Interviewer: The target is the RQC P-site tRNA stabilizing factor from Desulfurellales, possibly one domain of it: MRLDQFLKETRIIKRRTLAKQMCDEGFVLINSKKAKASYEVKIGDIIDIYFKQKKIKYRIESIPQKGTRKNEASEYYTLLGEEYYE

The starting binder is an antibody Fv: VH: QVQLVESGGGVVRPGRSLRLSCAASGFTSSKYSMNWVRQAPGKGLEWVAYISRRGKRKYYRDSVKGRFTISRDDSKNTLYLQMNSLRTEDTAVYYCARELHSKQRGKTIDIGMDVWGLGTTVTVSS VL: DIVMTQSPLSLSVTPGEPASISCRSSQSLEHGKDSAELDWYLQKPGHSPQLLIYLASNRFSGVPDRFSGSGSGTEYTLKISRVEAEDVGVYYCMQSLMVPDTFGQGTKLEIK

Computed backbone of the complex, before any changes:
Amino acid sequence: MRLDQFLKETRIIKRRTLAKQMCDEGFVLINSKKAKASYEVKIGDIIDIYFKQKKIKYRIESIPQKGTRKNEASEYYTLLGEEYYE
Amino acid sequence: QVQLVESGGGVVRPGRSLRLSCAASGFTSSKYSMNWVRQAPGKGLEWVAYISRRGKRKYYRDSVKGRFTISRDDSKNTLYLQMNSLRTEDTAVYYCARELHSKQRGKTIDIGMDVWGLGTTVTVSS
Amino acid sequence: DIVMTQSPLSLSVTPGEPASISCRSSQSLEHGKDSAELDWYLQKPGHSPQLLIYLASNRFSGVPDRFSGSGSGTEYTLKISRVEAEDVGVYYCMQSLMVPDTFGQGTKLEIK
């Protein structure tokens, strides 16, 4: 599954176009390296997302099929933490 | 009394430059993150630029990247916006605004613009 | 960019009656364990904006308690329990989770 689709299906980033934009602008890292929106995600991958004032870190626990329900979206990842830049 | 006062606005032709100043009084500006926010005539609010309290992080809206530079001079308690290559769509009232901050888990975070200046008008026309 | 959509864009209220303004974001403004990075501002006619609510639900100092903010995820609401004449102006929501910071279109509140 593409990284941008994983972010959308898990509702980490609600819209796929926004997820793609963030990847293209370098705000999403996989295993500490900048990742393209087309990157094929793997179980155990570490996602870092850079927001305005903080970074949020996730671990991929499983890869969803298309059409995940809202109440199931968070089952596919673990929130590892958040870190403010200052 | 806490106050922000903008200056440096004016009427200029496209392609020219202006430098806006924002003088702070009643507080130590170096302890606060600062913003520029603009409002075109008859339009809504539009965020322009941000500078963190230590000046290490600067952010810009895409339409001004490469043309505008936010900076601060803490010895003068003053925020600046250098505006180069001005365009007609940059016509607006420009406000400076101070970020309210809060401590969360030992970190200082910005949570809203609690002090605004009165604005300075920039008009870019042929 | 996170798109902020306000509803309604214009509101006419009889004094003493309640008012409600909604703000929808194209992205959840809650990440991690912290409050949503959403503000509400009022711009009175001829004035610069003023902060009303920060982190979705916290009233800024000096804001009357007839103002309240609520919401989570992508849906946020500003309520005025009893509108007064001094509440006239344009209300904006704003997110600061992602660069660029973005405002809603504004909601003009008028007295009937």
């Amino acid at each position: 599954m593409r990284l941008d689709q994983f972010l959308k299906e898990t509702r980490i980033i609600k819209r796929r176009t926004l997820a793609k934009q963030m990847c293209d602008e370098g705000f999403v890292l996989i295993n500490s390296k900048k990742a393209k929106a087309s990157y094929e995600v793997k179980i155990g991958d570490i996602i870092d997302i850079y927001f305005k004032q903080k970074k949020i870190k996730y671990r991929i626990e499983s890869i969803p099929q298309k059409g995940t329900r809202k109440n199931e979206a968070s089952e596919y990842y673990t929130l590892l933490g958040e870190e403010y830049y200052e | 009394q806490v106050q922000l006062v903008e200056s440096g606005g004016g009427v200029v032709r496209p392609g020219r430059s202006l430098r806006l100043s924002c003088a702070a009084s009643g507080f130590t500006s170096s302890k606060y993150s600062m913003n520029w926010v603009r409002q075109a005539p008859g339009k809504g609010l539009e965020w322009v630029a941000y500078i963190s309290r230590r000046g290490k992080r600067k952010y810009y809206r895409d339409s001004v990247k490469g043309r505008f530079t936010i900076s601060r001079d803490d010895s003068k308690n003053t925020l600046y916006l250098q505006m180069n290559s001005l365009r007609t769509e940059d016509t607006a009232v420009y406000y400076c605004a101070r970020e309210l901050h809060s401590k969360q888990r030992g970190k200082t975070i910005d949570i809203g613009m609690d002090v605004w200046g009165l604005g300075t008008t920039v008009t870019v026309s042929s | 960019d996170i798109v902020m959509t306000q509803s309604p864009l214009s509101l006419s209220v009889t004094p003493g009656e309640p008012a409600s303004i909604s703000c929808r974001s194209s992205q959840s403004l809650e990440h991690g364990k912290d409050s949503a990075e959403l503000d509400w501002y009022l711009q009175k006619p001829g004035h610069s904006p003023q902060l009303l609510i920060y982190l979705a639900s916290n009233r800024f100092s000096g804001v009357p308690d007839r103002f309240s903010g609520s919401g989570s995820g992508t849906e946020y609401t500003l309520k005025i329990s009893r509108v007064e004449a001094e509440d006239v102006g344009v209300y904006y929501c704003m997110q600061s989770l992602m660069v660029p910071d973005t405002f809603g279109q504004g909601t003009k509140l008028e007295i009937k």

Where do they meet?

Designer: The light chain covers a hydrophobic patch around target I13, L18, M22 and F51. Both chains surround target K52 and reach the stretch from E82 to E86. Binder residues carry H: or L:, target residues have no prefix, and numbering is sequential along each chain. Every structure and outcome here is computed, and none is measured.

Interviewer: What effect is expected from the first round, L:D101→W in CDR-L3?

Designer: Essentially none on predicted binding, so the start remains the current lead. Tryptophan still lies against K52 but gives up the aspartate's salt bridge. The pose also changes, so this says little about the bridge's value in the original arrangement.

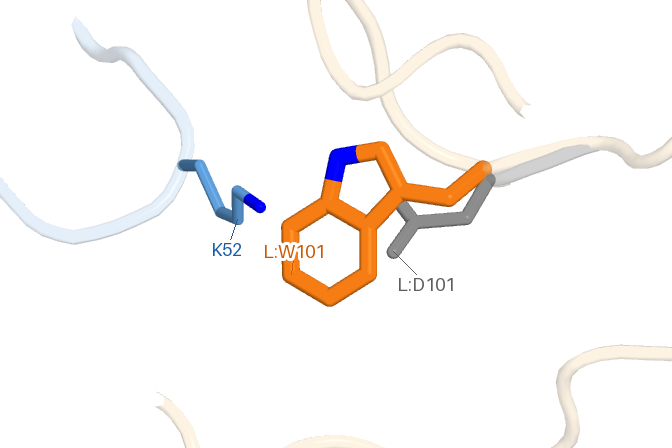
L:D101→W with the old binder laid onto the new pose, showing the old side chain in gray, the new in orange and target K52 in blue. Dashes in these pictures mark polar contacts in a single prediction; only those that persist from model to model count as bonds in the text.

Interviewer: Does H:I109→M, in CDR-H3, strengthen or weaken the complex?

Designer: Neither, as modelled, and it is not kept. Both hydrophobic side chains rest on Y84. Elsewhere, L:E37 gains a salt bridge to K54 while H:D110 stops packing against Q53, among shifts that may cancel out.

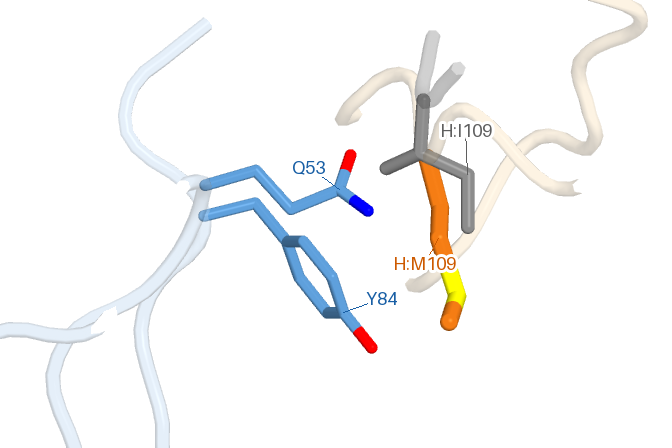
H:I109→M with target Q53 and Y84.

Interviewer: Is H:Y59→A, in CDR-H2, predicted to be the better binder?

Designer: No, predicted worse. The tyrosine presses against K52 and hydrogen-bonds to its backbone, and alanine's methyl group probably replaces neither contact. The variant has no reliable pose to confirm that.

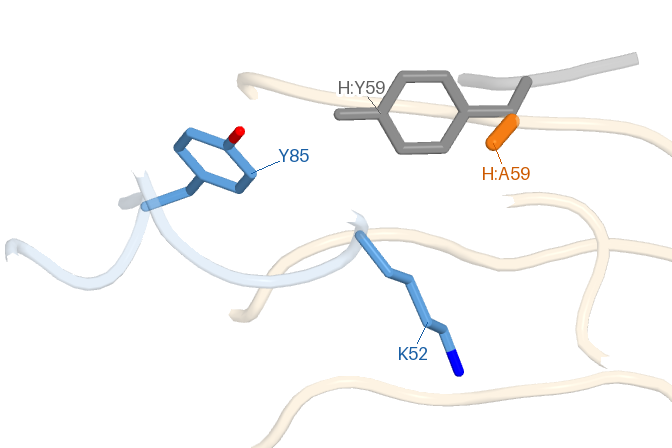
H:Y59→A with target K52 and Y85.

Interviewer: Does L:M98→E, in CDR-L3, raise, lower or preserve binding?

Designer: It lowers predicted binding. Methionine sits against L18, M22 and F51. The variant's placement is uncertain, but burying a charge among those hydrophobic side chains is likely to be costly.

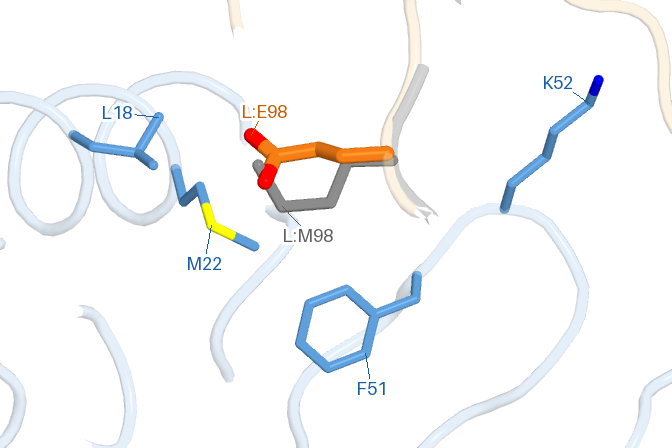
L:M98→E with target L18, M22, F51 and K52.

Interviewer: What would you expect L:K33→D, in CDR-L1, to do to binding?

Designer: Weaken it, going by the prediction. The lysine hydrogen-bonds to E82 through its backbone, which aspartate could also do. No dependable pose emerges, but repulsion from E82 is a plausible cause.

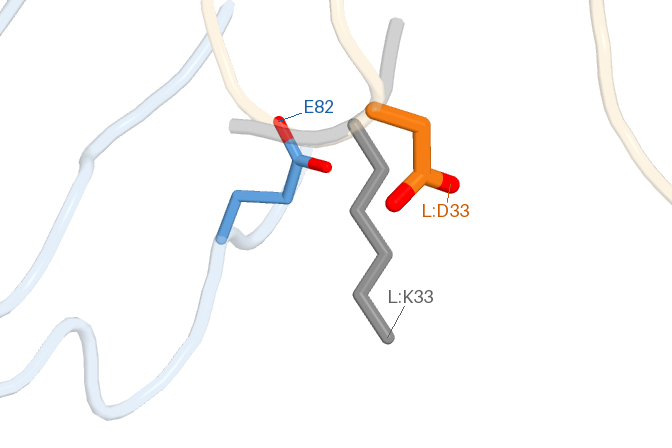
L:K33→D laid onto the earlier design's pose, with target E82.

Interviewer: And the expected effect of L:K33→E?

Designer: It is expected to diminish binding too, again without a trustworthy pose. Both short and long acids fare worse near E82, which points to charge more than reach.

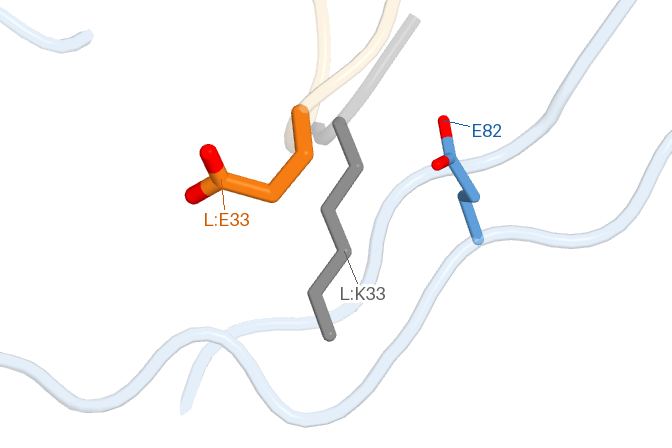
L:K33→E laid onto the earlier design's pose, with target E82.

Interviewer: Does L:Q27→F, in CDR-L1, strengthen or weaken the complex?

Designer: It is predicted to do neither, so glutamine stays. Phenylalanine forfeits hydrogen bonds to the I12 and K14 backbones, keeps touching I13 and L18, and reaches F51. That added packing may offset the polar losses, which include the salt bridge from L:D34 to K54.

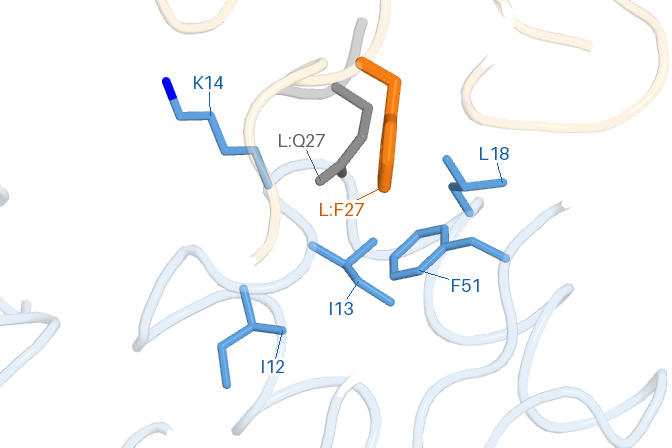
L:Q27→F with target I12, I13, K14, L18 and F51.

Interviewer: Is H:K107→E, in CDR-H3, predicted to bind better?

Designer: No, predicted far worse. The lysine lies along Y84 and E86. Reversing its charge probably repels this acidic end of the target, though the variant cannot be placed with confidence.

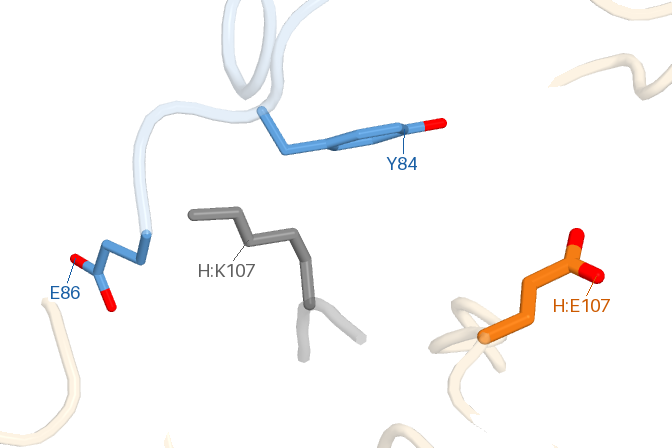
H:K107→E laid onto the earlier design's pose, with target Y84 and E86.

Interviewer: Does L:H31→L, in CDR-L1, raise, lower or preserve binding?

Designer: It raises predicted binding and becomes the current lead. Leucine keeps the F51 contact and the backbone hydrogen bond to K54, while dropping histidine's contact with I56 and hydrogen bond to Y58. L:E37 gains a salt bridge to K54, but that also appears with H:I109→M without benefit. A nonpolar side chain may simply suit the surroundings of F51 better.

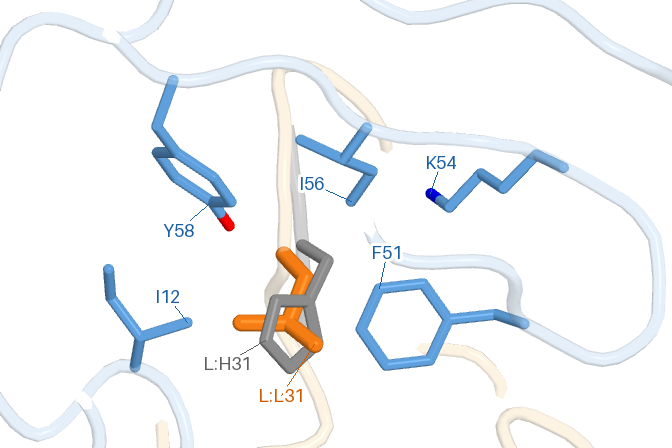
L:H31→L with target I12, F51, K54, I56 and Y58.

Interviewer: On that lead, what would you expect from L:M98→F?

Designer: Stronger predicted binding, and it joins the current lead. The ring keeps M22 and F51 and touches I13 in place of L18, fitting the idea that this patch prefers hydrophobic partners. Other contacts shift too: H:E99 gains a salt bridge to K52, while H:R57 loses its hydrogen bond to that residue's backbone.

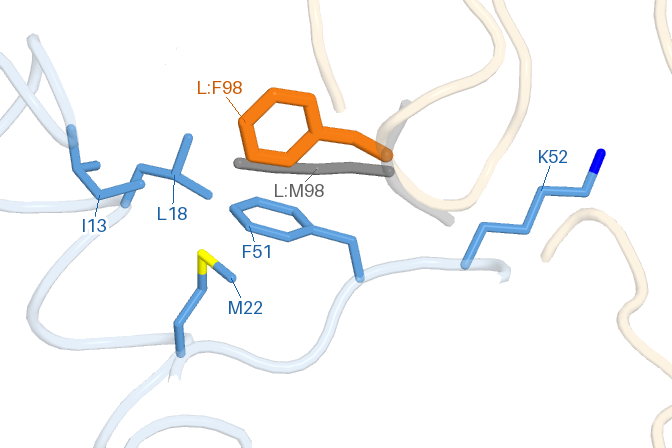
L:M98→F with target I13, L18, M22, F51 and K52.

Interviewer: What is the expected effect of L:D101→Y?

Designer: It is expected to diminish binding sharply. Tyrosine cannot form the salt bridge to K52, and no convincing pose results. Tryptophan is tolerated here, but on an earlier lead and in a different pose, so the bridge may matter specifically in this arrangement.

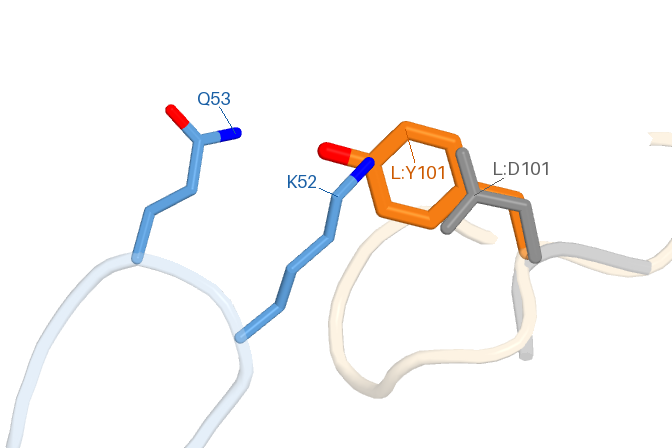
L:D101→Y laid onto the earlier design's pose, with target K52 and Q53.

Interviewer: Does H:E99→Q, in CDR-H3, strengthen or weaken the complex?

Designer: It strengthens the modelled complex greatly and is carried into the current lead. Glutamate has a salt bridge to K52 and a hydrogen bond to Q53, whereas glutamine makes no lasting target contact. H:Y50 and H:H101 also let go of Q53, while H:R57 regains the K52 backbone and H:K107 settles against Y84 and E86. Removing a negative charge may let the loops sit better, but the contacts do not fully explain so large a gain.

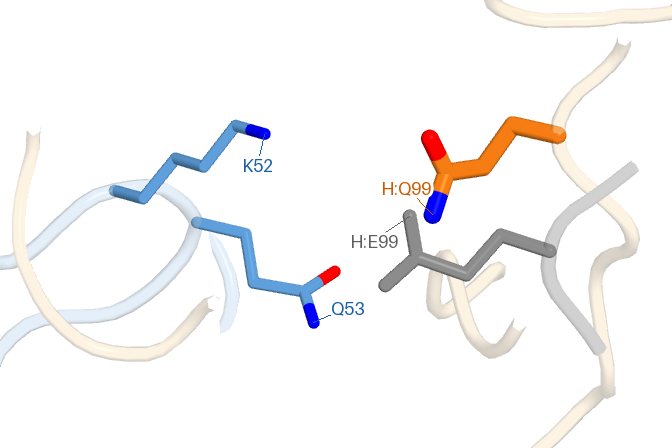
H:E99→Q with target K52 and Q53.

Interviewer: Is L:L97→D, in CDR-L3, predicted to be the better binder?

Designer: No, predicted much worse. The hydrogen bond between its backbone and that of K52 survives, but the packing against F51 goes, and L:L31 loses I12 and Y58. A carboxylate probably makes a poor neighbour for this hydrophobic cluster.

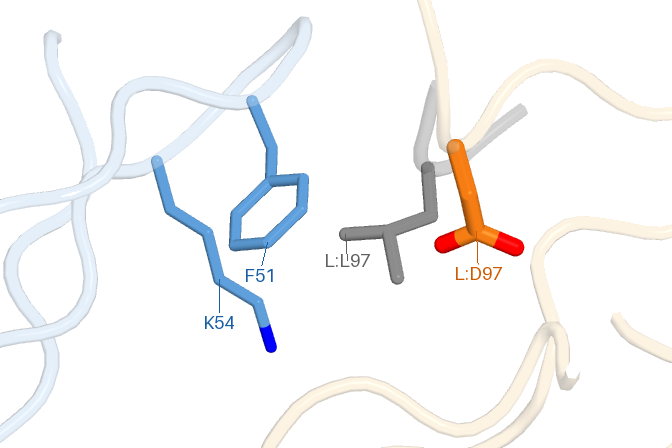
L:L97→D with target F51 and K54.

Interviewer: Does H:R53→K, in CDR-H2, raise, lower or preserve binding?

Designer: It roughly preserves predicted binding, so arginine stays. The salt bridge to E86 disappears and lysine finds no consistent partner, suggesting that this bridge contributes little.

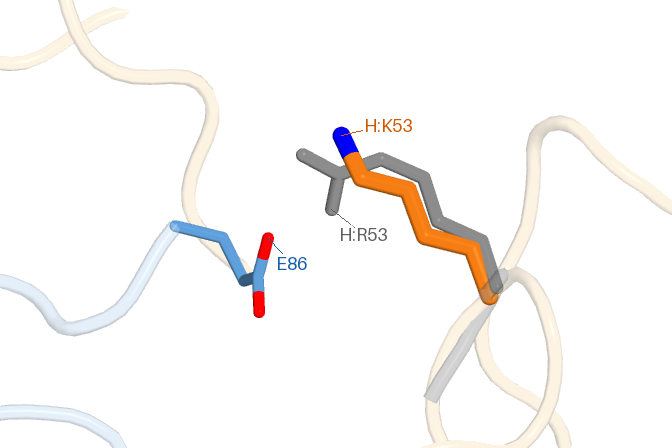
H:R53→K with target E86.

Interviewer: What would you expect L:V99→Y, in CDR-L3, to do to binding?

Designer: Weaken it severely, according to the prediction. Valine nestles against K52, while tyrosine holds no stable target contact, and H:K107 loses E86. The ring may be too bulky for the space.

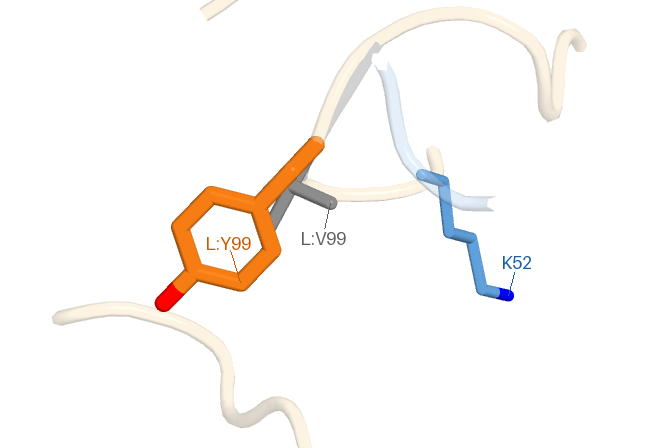
L:V99→Y with target K52.

Interviewer: Which design comes out best overall?

Designer: The one carrying L:H31→L + L:M98→F + H:E99→Q, predicted to bind far better than the start, with a confidently modelled interface: VH: QVQLVESGGGVVRPGRSLRLSCAASGFTSSKYSMNWVRQAPGKGLEWVAYISRRGKRKYYRDSVKGRFTISRDDSKNTLYLQMNSLRTEDTAVYYCARQLHSKQRGKTIDIGMDVWGLGTTVTVSS VL: DIVMTQSPLSLSVTPGEPASISCRSSQSLELGKDSAELDWYLQKPGHSPQLLIYLASNRFSGVPDRFSGSGSGTEYTLKISRVEAEDVGVYYCMQSLFVPDTFGQGTKLEIK

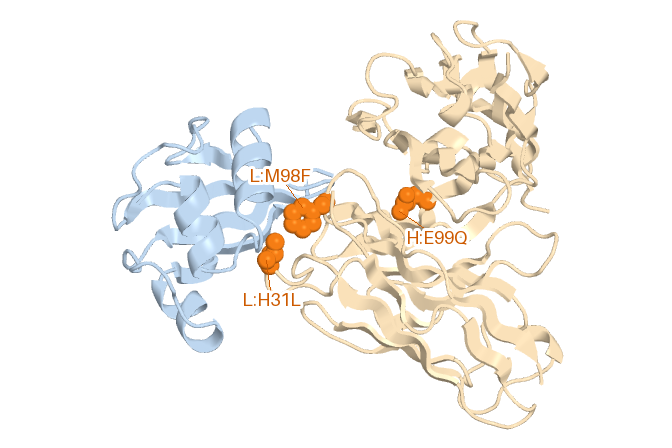
The whole final complex, with the target in pale blue, the binder in pale orange and the side chains that differ from the start as orange spheres.

Interviewer: What does this target want from a binder?

Designer: The predictions favor hydrophobic side chains around target F51: leucine at L:31 and L:97, and phenylalanine at L:98. Around K52, they favor tyrosine at H:59, a compact valine at L:99 and, in this pose, aspartate at L:101. Neutral glutamine is preferred at H:99, even at the cost of a salt bridge. Near E82 and E86, they favor keeping the lysines at L:33 and H:107.

H:53, H:109 and L:27 each tolerate the one replacement tried. The predictions argue against acids at L:97 and L:98 on the hydrophobic patch, acids at L:33 and H:107 by the acidic end, trimming H:59 to alanine, and tyrosine at L:99 or L:101 beside K52.